The target is the Inhibitor I9 domain-containing protein from Tricholomatineae.

Target sequence: MSQSRSIIVFKESASMEDVRHLMDEVKQNGGHITNVYDSLFKGFAAVMSDTQLHTLQSAAKFRSSVIDYIESDGIVTTFA

Starting binder, a nanobody numbered sequentially along its chain: EVQLVESGGGLVQAGGSLRLSCVASGITVSTTGIAWYRQPPGNERDWVATIFRSLTLYADSVKGRFTVSRDNAKNTLYLQMNSLEPEDTATYYCWDEENEIWGQGTLVTVSS

Predicted complex (target, then binder):
């Protein structure tokens, strides 16, 4: 199965608690957090399945979203 | 036609619990992003929680006290509210994130 690494950038109004909560949701659904950012912007980088990535990309468009945008950073592929 | 109908509001003592329902039609709750908002008297609508597929998110003010869930067979969302405080007093609304439709709301009053 392929997974991709993405950077989730949060709105300026988001708290680090919002960031941590979403990281927990990503981990609960099989994703892996690789970096956490709290200096120039709030966010994290994670390796996650295409399904989970598409869910977050759709959710980023919601009125309720604390996500500003998601940027793809690369694809991690496992070869047998 | 998309409709969201909230129910379950009422008067509850501080520290109590209440479960709100949001019955949906015209959409499928298992695949649609839906949020709970609340509007305290004289204030703007504030986000409370969102459920979308496997994703659940909560406002800081309700984390640990409120739980959003759904029953796909009844096409219904729930908001379980525990450890209620007077500050939770508001009209609670469902919001369809994708079709941009509000429900009519259900009033929750928390007395001290």
């Amino acid at each position: 199965m392929s997974q991709s690494r993405s950077i989730i950038v949060f709105k300026e109004s988001a708290s680090m608690e919002d960031v941590r909560h979403l990281m927990d949701e990503v981990k609960q659904n099989g994703g892996h957090i690789t970096n956490v950012y709290d200096s120039l912007f709030k966010g994290f980088a994670a390796v996650m399945s295409d399904t989970q990535l598409h869910t977050l990309q759709s959710a980023a468009k919601f009125r309720s979203s604390v996500i500003d945008y998601i940027e793809s950073d690369g694809i991690v592929t496992t070869f047998a | 036609e998309v409709q969201l109908v909230e129910s379950g509001g009422g008067l509850v003592q501080a520290g109590g619990s209440l479960r709100l329902s949001c019955v949906a039609s015209g959409i499928t709750v298992s695949t649609t992003g839906i949020a709970w908002y609340r509007q305290p008297p004289g204030n703007e609508r504030d986000w409370v929680a969102t459920i979308f597929r496997s994703l659940t998110l909560y406002a800081d003010s309700v984390k640990g006290r409120f739980t959003v869930s759904r029953d796909n067979a009844k096409n219904t969302l729930y908001l379980q509210m525990n450890s209620l405080e007077p500050e939770d007093t508001a009209t609670y609304y469902c919001w369809d994130e994708e079709n941009e439709i509000w429900g009519q709301g259900t009033l929750v009053t928390v007395s001290s």

Every structure and binding effect described here is a computed estimate, not a measurement, and would need experiments to confirm it.

## Candidate 1: F52L

The first candidate made a single mutation to the starting design, F52L, in the second binding loop (CDR2). Binding after F52L was predicted to be far weaker, so the starting design stayed the best design so far.

In that design, the binder's Phe52 lay against four target residues: Thr55, Ser58, Ala59 and Phe62. With Leu52 the model gave no placement reliable enough to read contacts from. Leucine is also greasy, but it has no aromatic ring, and a likely reason for the drop is that it covered this patch less well than the flat ring of phenylalanine.

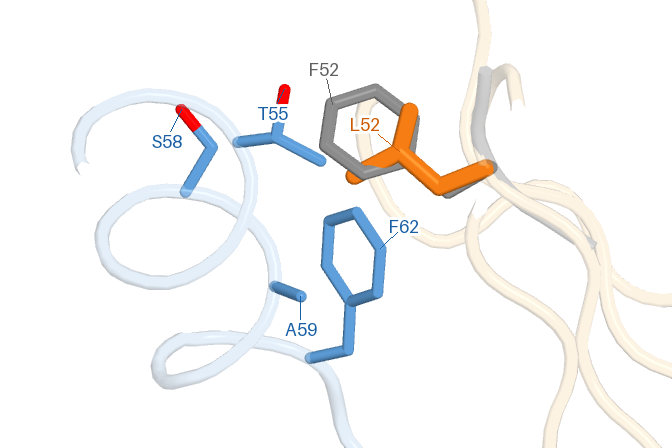
F52L laid onto the earlier design's pose, with the old side chain in gray, the new one in orange and target residues Thr55, Ser58, Ala59 and Phe62 in blue. Throughout, dashed lines are the polar contacts of just the one model drawn; the text follows the consensus of the predictions, so the two can differ.

## Candidate 2: T50I, T56P and W95M

This candidate changed two CDR2 residues, T50I and T56P, and one in the third loop (CDR3), W95M. With all three, the binder likely ranked far below the best design so far, which was kept.

Before the change, the side chain of Thr50 hydrogen-bonded to target Ser64. Thr56 bonded to target His21 through its backbone and to target Glu25 through its side chain, while Trp95 rested on target Arg63. No trustworthy pose came back for the variant. Isoleucine and proline have no side-chain group that can hydrogen-bond, which may explain part of the loss, but the three mutations cannot be told apart here.

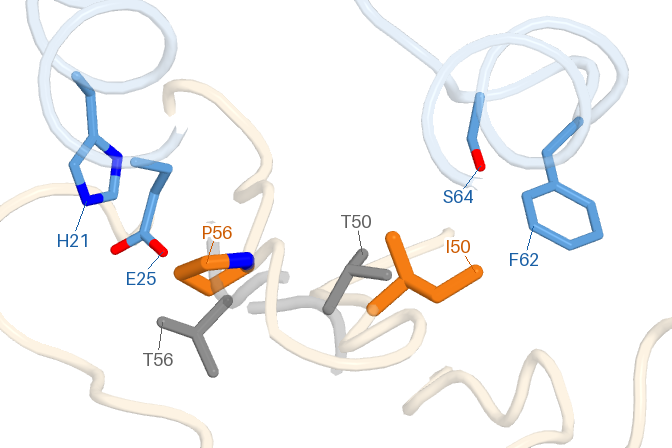
T50I and T56P near target residues His21, Glu25, Phe62 and Ser64.

## Candidate 3: R53E, Y58S and E97D

Next came two CDR2 mutations, R53E and Y58S, with E97D in CDR3. Were the binder to take on all three, the predicted result would be a large loss of binding, and the best design so far did not change.

Arg53 had lain against target Thr55, and Tyr58 had only grazed target Asp18 and His21. Glu97 did much more: it touched target Phe62, and its side chain hydrogen-bonded to the backbone of Arg63 and Ser64 and to the side chain of Ser64. The variant's own contacts could not be read with any confidence. Aspartate keeps glutamate's negative charge on a shorter side chain, so it may have fallen short of those partners, though the other two mutations could also have contributed.

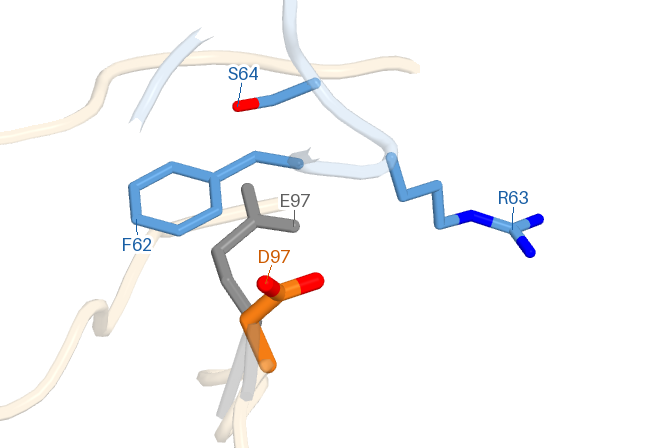
E97D laid onto the earlier design's pose, near target residues Phe62, Arg63 and Ser64.

## Candidate 4: W95F

This candidate carried one CDR3 mutation, W95F. Binding affinity following W95F was predicted to turn out higher, so Phe95 was carried forward in a new best design so far.

Trp95 had rested on target Arg63, and Phe95 did the same. The difference appeared next door, where the binder's Thr50 and Glu98 both came into contact with target Phe62. One inference is that the smaller ring kept the aromatic contact with Arg63 while letting its neighbors settle closer to the target.

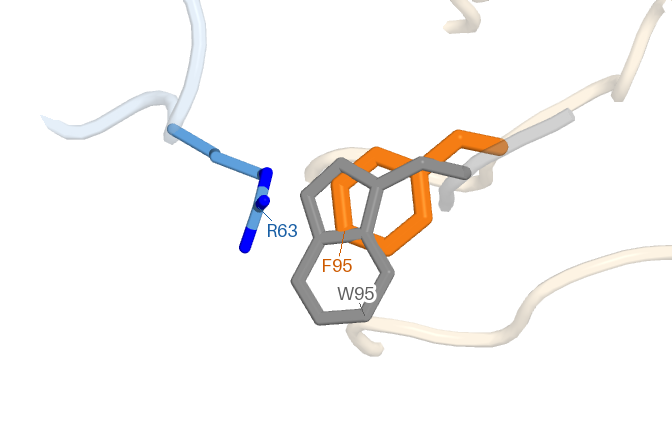
W95F beside target Arg63.

## Candidate 5: T50I, L55M and F95Y

Three mutations were made together: T50I and L55M in CDR2, and F95Y in CDR3. The combination was worth a look, because it was predicted to impair binding severely. None of the three was kept.

In the best design so far, Thr50 touched target Phe62 and hydrogen-bonded to target Ser64. Leu55 sat against target Glu25 and Leu56, and Phe95 against target Arg63. The model could not settle on a pose for the variant. Isoleucine cannot replace threonine's hydrogen bond, which is a plausible part of the problem, but the roles of Met55 and Tyr95 remained unresolved.

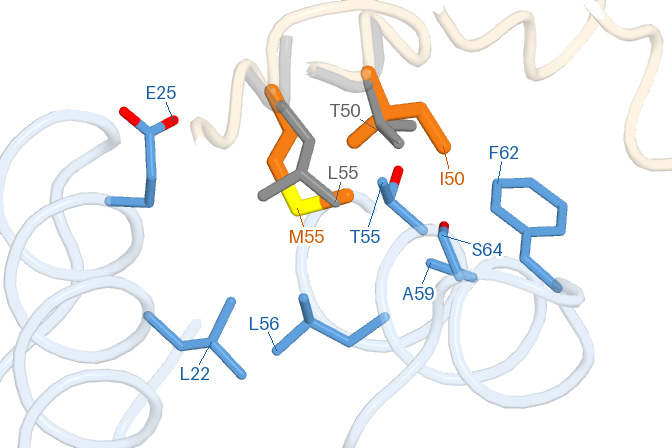
L55M and T50I laid onto the earlier design's pose, near target residues Leu22, Glu25, Thr55, Leu56, Ala59, Phe62 and Ser64.

## Candidate 6: E97D

Here E97D, seen earlier in a group of three, was made alone. Binding after E97D was predicted to be far weaker, and Glu97 stayed in the best design so far.

Glu97 had touched target Phe62, and its side chain had hydrogen-bonded to the backbone of target Arg63 and to the side chain of target Ser64. With Asp97, no dependable pose was found. Since nothing else changed, the predicted loss belongs to this mutation. The charge was the same, so the shorter reach of aspartate is the likeliest explanation.

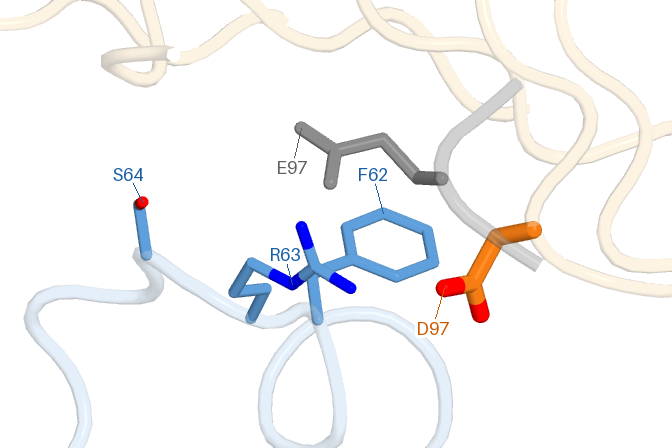
E97D near target residues Phe62, Arg63 and Ser64.

## Candidate 7: T50V, R53K and L55W

This candidate combined three CDR2 mutations: T50V, R53K and L55W. With them, the binder likely ranked far below the best design so far, which was left as it was.

This time the new contacts could be read. Trp55 reached more of the target than Leu55 had, adding Leu22 and Val26 to Glu25 and Leu56, and the binder's Glu97 gained a contact with target Arg63. Lys53, however, only brushed target Thr55. Val50 still touched target Phe62 but lost the hydrogen bond to target Ser64, as expected of a side chain with no polar group. That loss may have outweighed the added contacts, though the trio was not separated.

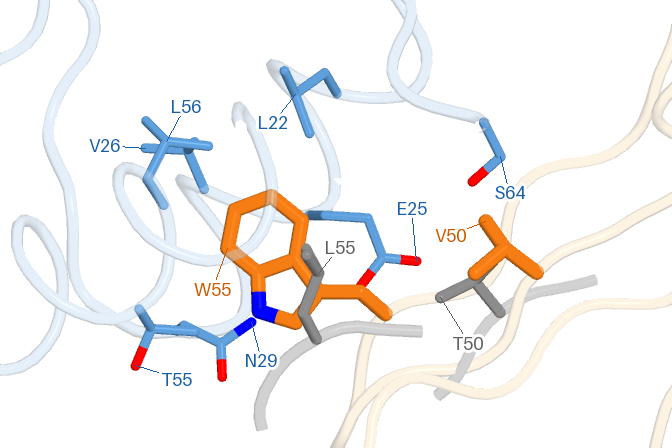
L55W and T50V near target residues Leu22, Glu25, Val26, Asn29, Thr55, Leu56 and Ser64.

## Candidate 8: L55F

A single CDR2 mutation followed, L55F. Were the binder to take on L55F, the predicted result would be a large loss of binding, so Leu55 was retained.

Leu55 had sat against target Glu25 and Leu56; Phe55 met Leu22 and Leu56 instead. Around it, the backbone of the binder's Thr56 exchanged a hydrogen bond with target Glu25 for one with His21, and the binder's Lys63 lost its contact with His21. Perhaps the bulkier ring disturbed its surroundings in this setting, but these modest shifts do not fully account for so large a drop.

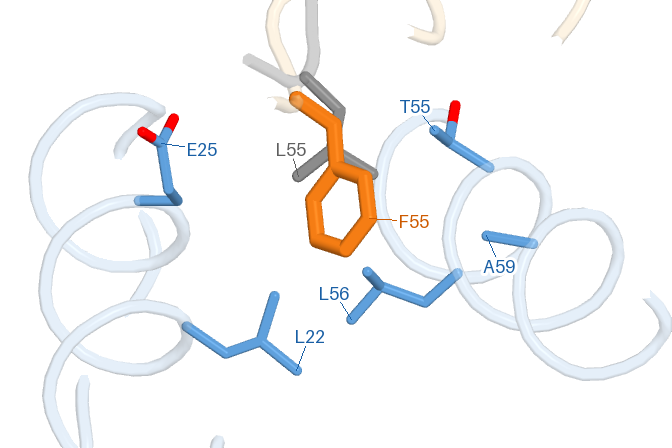
L55F near target residues Leu22, Glu25, Thr55, Leu56 and Ala59.

## Candidate 9: G33A, T50Q and E97V

This candidate touched all three binding loops, with G33A in CDR1, T50Q in CDR2 and E97V in CDR3. Binding affinity following these mutations was predicted to turn out far lower, and none was carried forward.

Gly33 had only skimmed target Phe62. Thr50 had touched Phe62 and hydrogen-bonded to target Ser64, and Glu97 had supplied its contact with Phe62 and its hydrogen bonds to Arg63 and Ser64. No pose for the variant could be relied on. Valine has neither a charge nor a hydrogen-bonding side chain, so losing Glu97 probably hurt, but the shares of Ala33 and Gln50 are unknown.

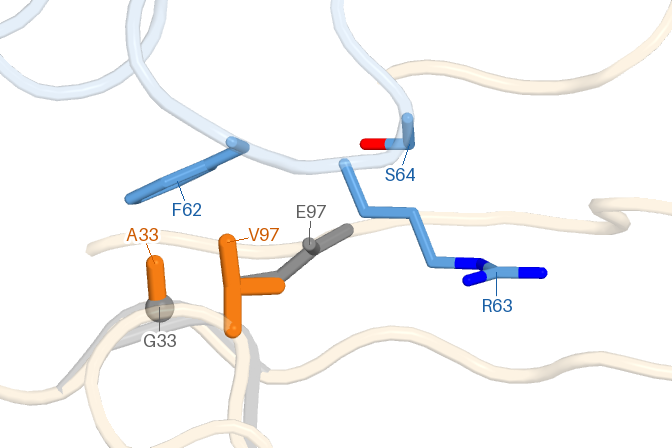
E97V and G33A laid onto the earlier design's pose, near target residues Phe62, Arg63 and Ser64.

## Candidate 10: S54N

The only mutation here was S54N, in CDR2. S54N was worth a look, although it was predicted to leave binding about the same. Ser54 therefore stayed in the best design so far.

Ser54 had hydrogen-bonded to target Asn29. Asn54 kept that bond and, being larger, also rested against Asn29. The binder's Arg53 gained a hydrogen bond to target His54. Both residues at position 54 are small to medium in size, polar and uncharged, which may be why the swap was tolerated. Why the extra contacts brought no predicted gain is not clear from the structure.

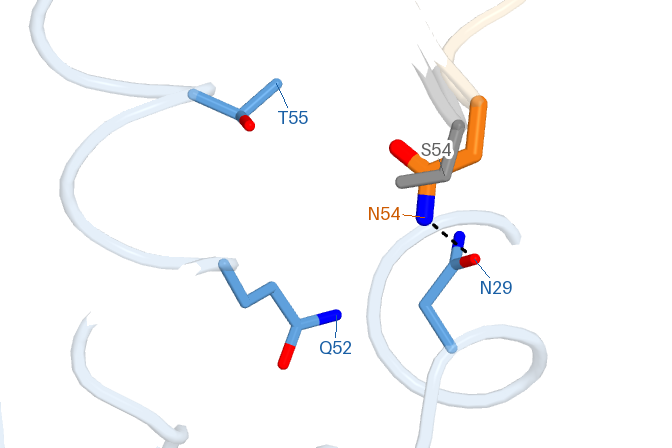
S54N near target residues Asn29, Gln52 and Thr55.

## Candidate 11: R53K, L55F and L57F

Three CDR2 mutations were combined: R53K, L55F and L57F. Binding after this set was predicted to be stronger, and all three joined Phe95 in the new best design so far.

Lys53 kept the contact with target Thr55. Phe55 now reached Leu22, Glu25, Val26, Thr55 and Leu56. Leu57 had merely grazed the target, whereas Phe57 lay against Leu22 and Val66. The binder's Trp47 also met Val66, and Thr56 gained hydrogen bonds to His21 from both backbone and side chain. In exchange, Thr50 lost its contact with Phe62 and Lys63 its contact with His21.

Two aromatic rings probably covered this largely nonpolar patch better than two leucines. Phe55 had fared badly by itself in candidate 8, so its value appears to depend on its companions, but which of them mattered was not isolated.

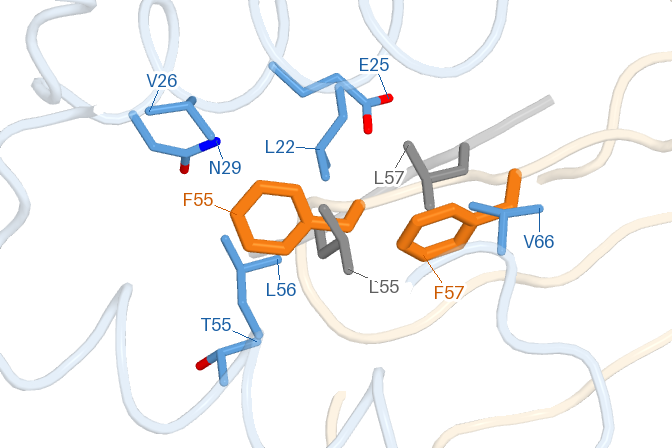
L55F and L57F near target residues Leu22, Glu25, Val26, Asn29, Thr55, Leu56 and Val66.

## Candidate 12: F52Y and S54N

Two more CDR2 mutations came together, F52Y and S54N. With both, the binder likely ranked above the best design so far, and both were carried forward.

Tyr52 touched the same four target residues as Phe52 had: Thr55, Ser58, Ala59 and Phe62. Asn54 kept the hydrogen bond to target Asn29 and added contact with it, and the binder's Thr50 regained target Phe62. Tyrosine preserves the aromatic ring, which fits the unchanged contacts at position 52. S54N alone had made no predicted difference in an earlier background, which hints that F52Y helped but does not prove it.

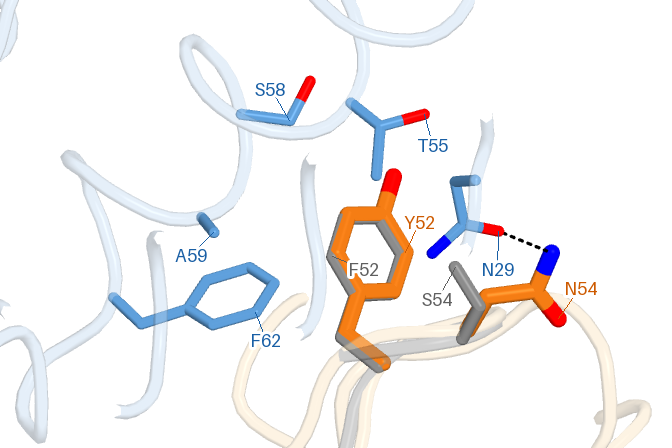
F52Y and S54N near target residues Asn29, Thr55, Ser58, Ala59 and Phe62.

## Candidate 13: G33L and T50V

This candidate paired G33L in CDR1 with T50V in CDR2. Were the binder to take on both, the predicted result would be a large loss of binding, and Gly33 and Thr50 were kept.

Gly33 had just brushed target Phe62, while Thr50 touched Phe62 and hydrogen-bonded to target Ser64. The variant produced no pose worth interpreting. Glycine has no side chain to speak of, so a bulky leucine may have crowded the neighborhood of Phe62. Val50 would also have given up the hydrogen bond, and the two effects cannot be separated.

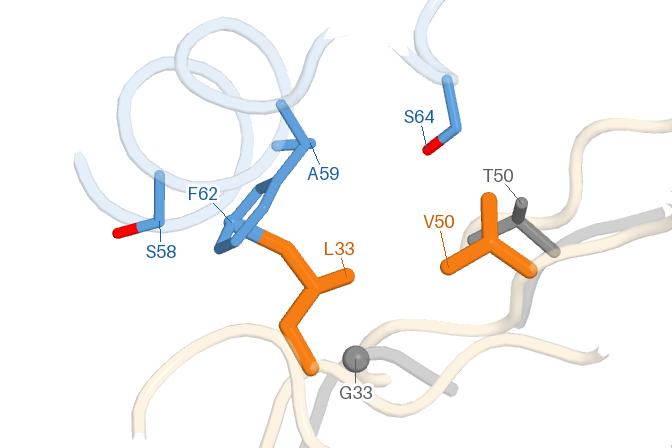
G33L and T50V near target residues Ser58, Ala59, Phe62 and Ser64.

## Candidate 14: F57H

One CDR2 mutation was made, F57H. Binding affinity following F57H was predicted to turn out far lower, so Phe57 remained.

Phe57 had lain against target Leu22, Ala59 and Val66. His57 lost all three and only skimmed His21. Other binder contacts went as well: Trp47 with Val66, Thr50 with Phe62, and Lys53 with Thr55. The binder's Trp102 newly touched Arg63. Histidine's ring is smaller and more polar than phenylalanine's, and so was probably a poorer match for a nonpolar patch.

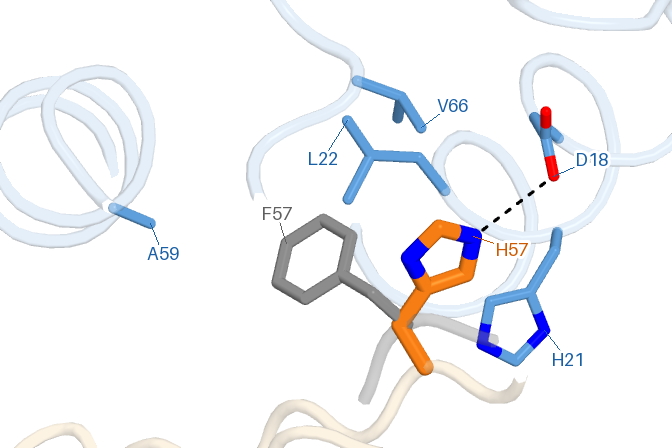
F57H near target residues Asp18, His21, Leu22, Ala59 and Val66.

## Candidate 15: F55L and F57L

Here both CDR2 phenylalanines returned to the starting residue, through F55L and F57L. The pair was worth a look, because it was predicted to impair binding severely. Both phenylalanines stayed.

Leu55 held on to target Glu25 and Leu56 but lost Leu22, Val26 and Thr55. Leu57 shifted to His21, leaving Leu22, Ala59 and Val66. Elsewhere in the binder, Trp47 lost Val66, Tyr52 lost Ala59 and Lys53 lost Thr55, while Trp102 gained Arg63. Leucine is nonpolar too, so the missing aromatic surface is the likelier cause.

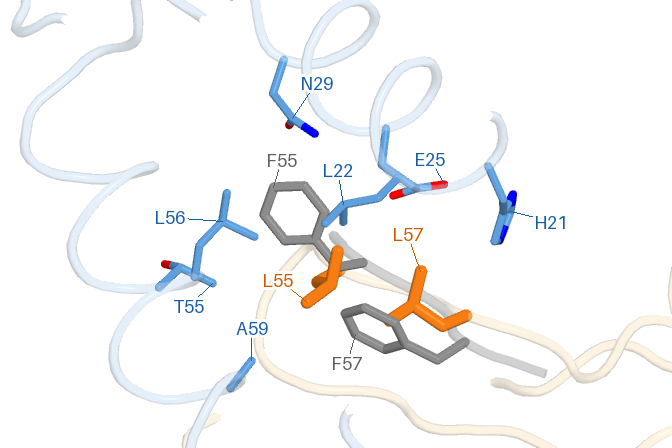
F55L and F57L near target residues His21, Leu22, Glu25, Asn29, Thr55, Leu56 and Ala59.

## Candidate 16: G33F, Y52S and F95Y

One mutation was made in each binding loop: G33F, Y52S and F95Y. Binding after these changes was predicted to be far weaker, and the best design so far was kept.

Gly33 had barely met target Phe62, Tyr52 had covered Thr55, Ser58, Ala59 and Phe62, and Phe95 had rested on Arg63. The new interface could not be modelled with confidence. Serine is far too small to cover what an aromatic ring had covered, so Y52S is a reasonable suspect, but the other two mutations are not cleared.

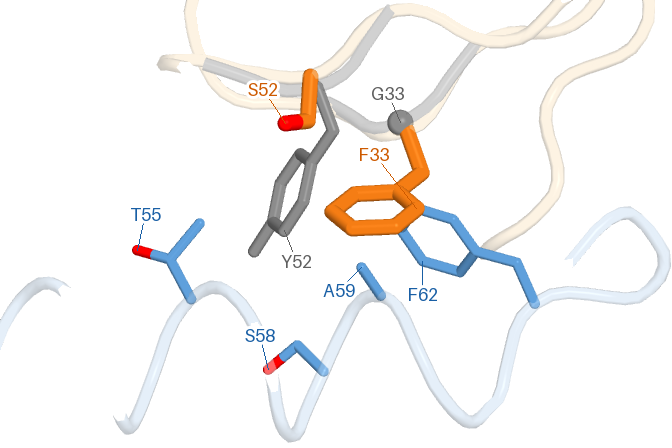
Y52S and G33F laid onto the earlier design's pose, near target residues Thr55, Ser58, Ala59 and Phe62.

## Candidate 17: Y52F, F55L and F95W

Three positions went back to their starting residues, through Y52F and F55L in CDR2 and F95W in CDR3. With these mutations, the binder likely ranked far below the best design so far, and none was adopted.

Phe52 kept all four of Tyr52's target contacts, and Trp95 still rested on target Arg63. Leu55, by contrast, kept only Glu25 of the five target residues Phe55 had touched. The binder's Thr50 lost Phe62, Lys53 lost Thr55, and Asn54 lost its packing against Asn29. The smaller Leu55 probably accounted for some of the loss, though the three changes were not tested apart.

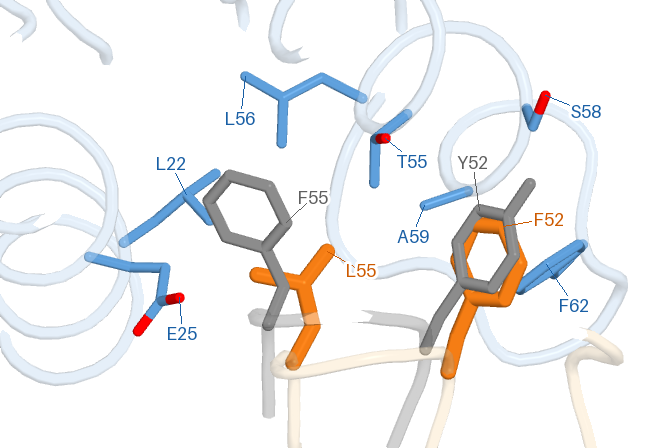
F55L and Y52F near target residues Leu22, Glu25, Thr55, Leu56, Ser58, Ala59 and Phe62.

## Candidate 18: F55R, T56D and Y58D

This candidate placed three charged residues in CDR2: F55R, T56D and Y58D. Were the binder to take them on, the predicted result would be a large loss of binding, and all three were dropped.

Phe55 had touched Leu22, Glu25, Val26, Thr55 and Leu56 of the target. Thr56 had hydrogen-bonded to His21 and Glu25 through both backbone and side chain, and Tyr58 had lain against His21. The variant's pose was too uncertain to read. Asp56 would have put a negative charge near the negative Glu25, a likely source of repulsion, but no single mutation can be blamed.

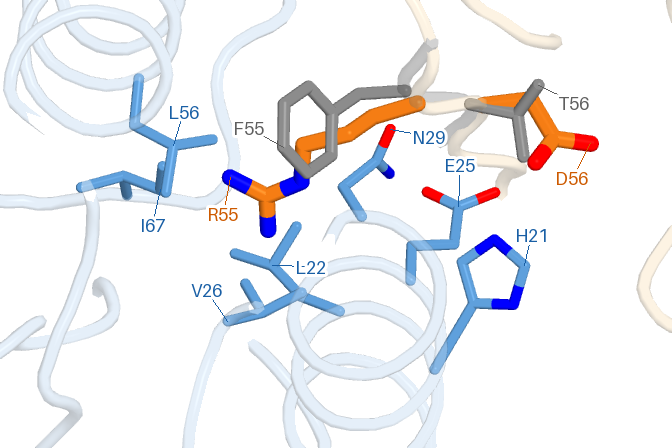
F55R and T56D laid onto the earlier design's pose, near target residues His21, Leu22, Glu25, Val26, Asn29, Leu56 and Ile67.

## Candidate 19: F55N

The last candidate made one CDR2 mutation, F55N. Binding affinity following F55N was predicted to turn out far lower, and Phe55 stayed.

Phe55's contacts with target Leu22, Glu25, Val26, Thr55 and Leu56 had no reliable counterpart in the variant. This mutation stood alone, so the predicted loss is its own. Asparagine is smaller and polar, and was probably ill suited to a spot lined by Leu22, Val26 and Leu56.

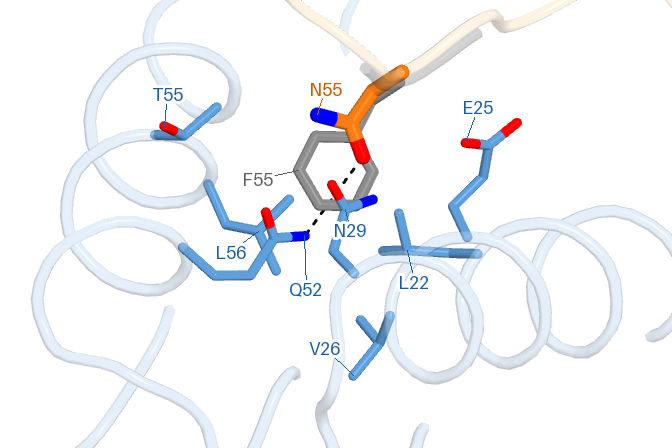
F55N near target residues Leu22, Glu25, Val26, Asn29, Gln52, Thr55 and Leu56.

## The final design

The overall best was candidate 12, predicted to bind far better than the starting design. It combined F52Y, R53K, S54N, L55F, L57F and W95F.

Final binder sequence: EVQLVESGGGLVQAGGSLRLSCVASGITVSTTGIAWYRQPPGNERDWVATIYKNFTFYADSVKGRFTVSRDNAKNTLYLQMNSLEPEDTATYYCFDEENEIWGQGTLVTVSS

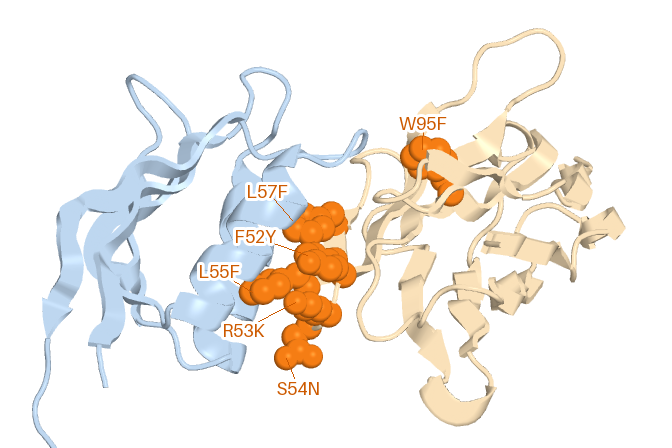
The whole final complex, with the target in pale blue, the binder in pale orange and the side chains that differ from the start as orange spheres.

## What this target wants from a binder

The predictions favor an aromatic CDR2 surface over the target's nonpolar patch. Position 52 wants a ring, either Phe or Tyr, against Thr55, Ser58, Ala59 and Phe62; leucine alone was predicted to be much worse. Positions 55 and 57 did best as a pair of phenylalanines reaching Leu22, Val26, Leu56, Ala59 and Val66. Phe55 beside Leu57 did poorly, and so did Asn55 or His57 in the improved design, so these two positions are best designed together.

Around that patch, the predictions favor precise polar contacts. Glu97 is the clearest case, since even aspartate was predicted to cost a great deal. Thr50, with its hydrogen bond to Ser64, looks worth keeping: Ile, Val and Gln all appeared in losing candidates, though always with other mutations. The same caution applies to Thr56, which bonds to His21 and Glu25, and to Tyr58. Position 54 accepted Ser or Asn facing Asn29. Lys53 belonged to a winning set, but its own effect is unknown.

At position 95, Phe was predicted to improve on Trp against Arg63; Tyr and Met were tried only in company, so they remain open. Gly33 is best left small, since Ala, Leu and Phe all featured in losing combinations. Lys63, which forms a salt bridge with target Asp18, was never varied, and keeping it is the cautious choice. The main things to avoid are polar or shrunken side chains at 52, 55 and 57, a shortened acid at 97, and new negative charge near Glu25.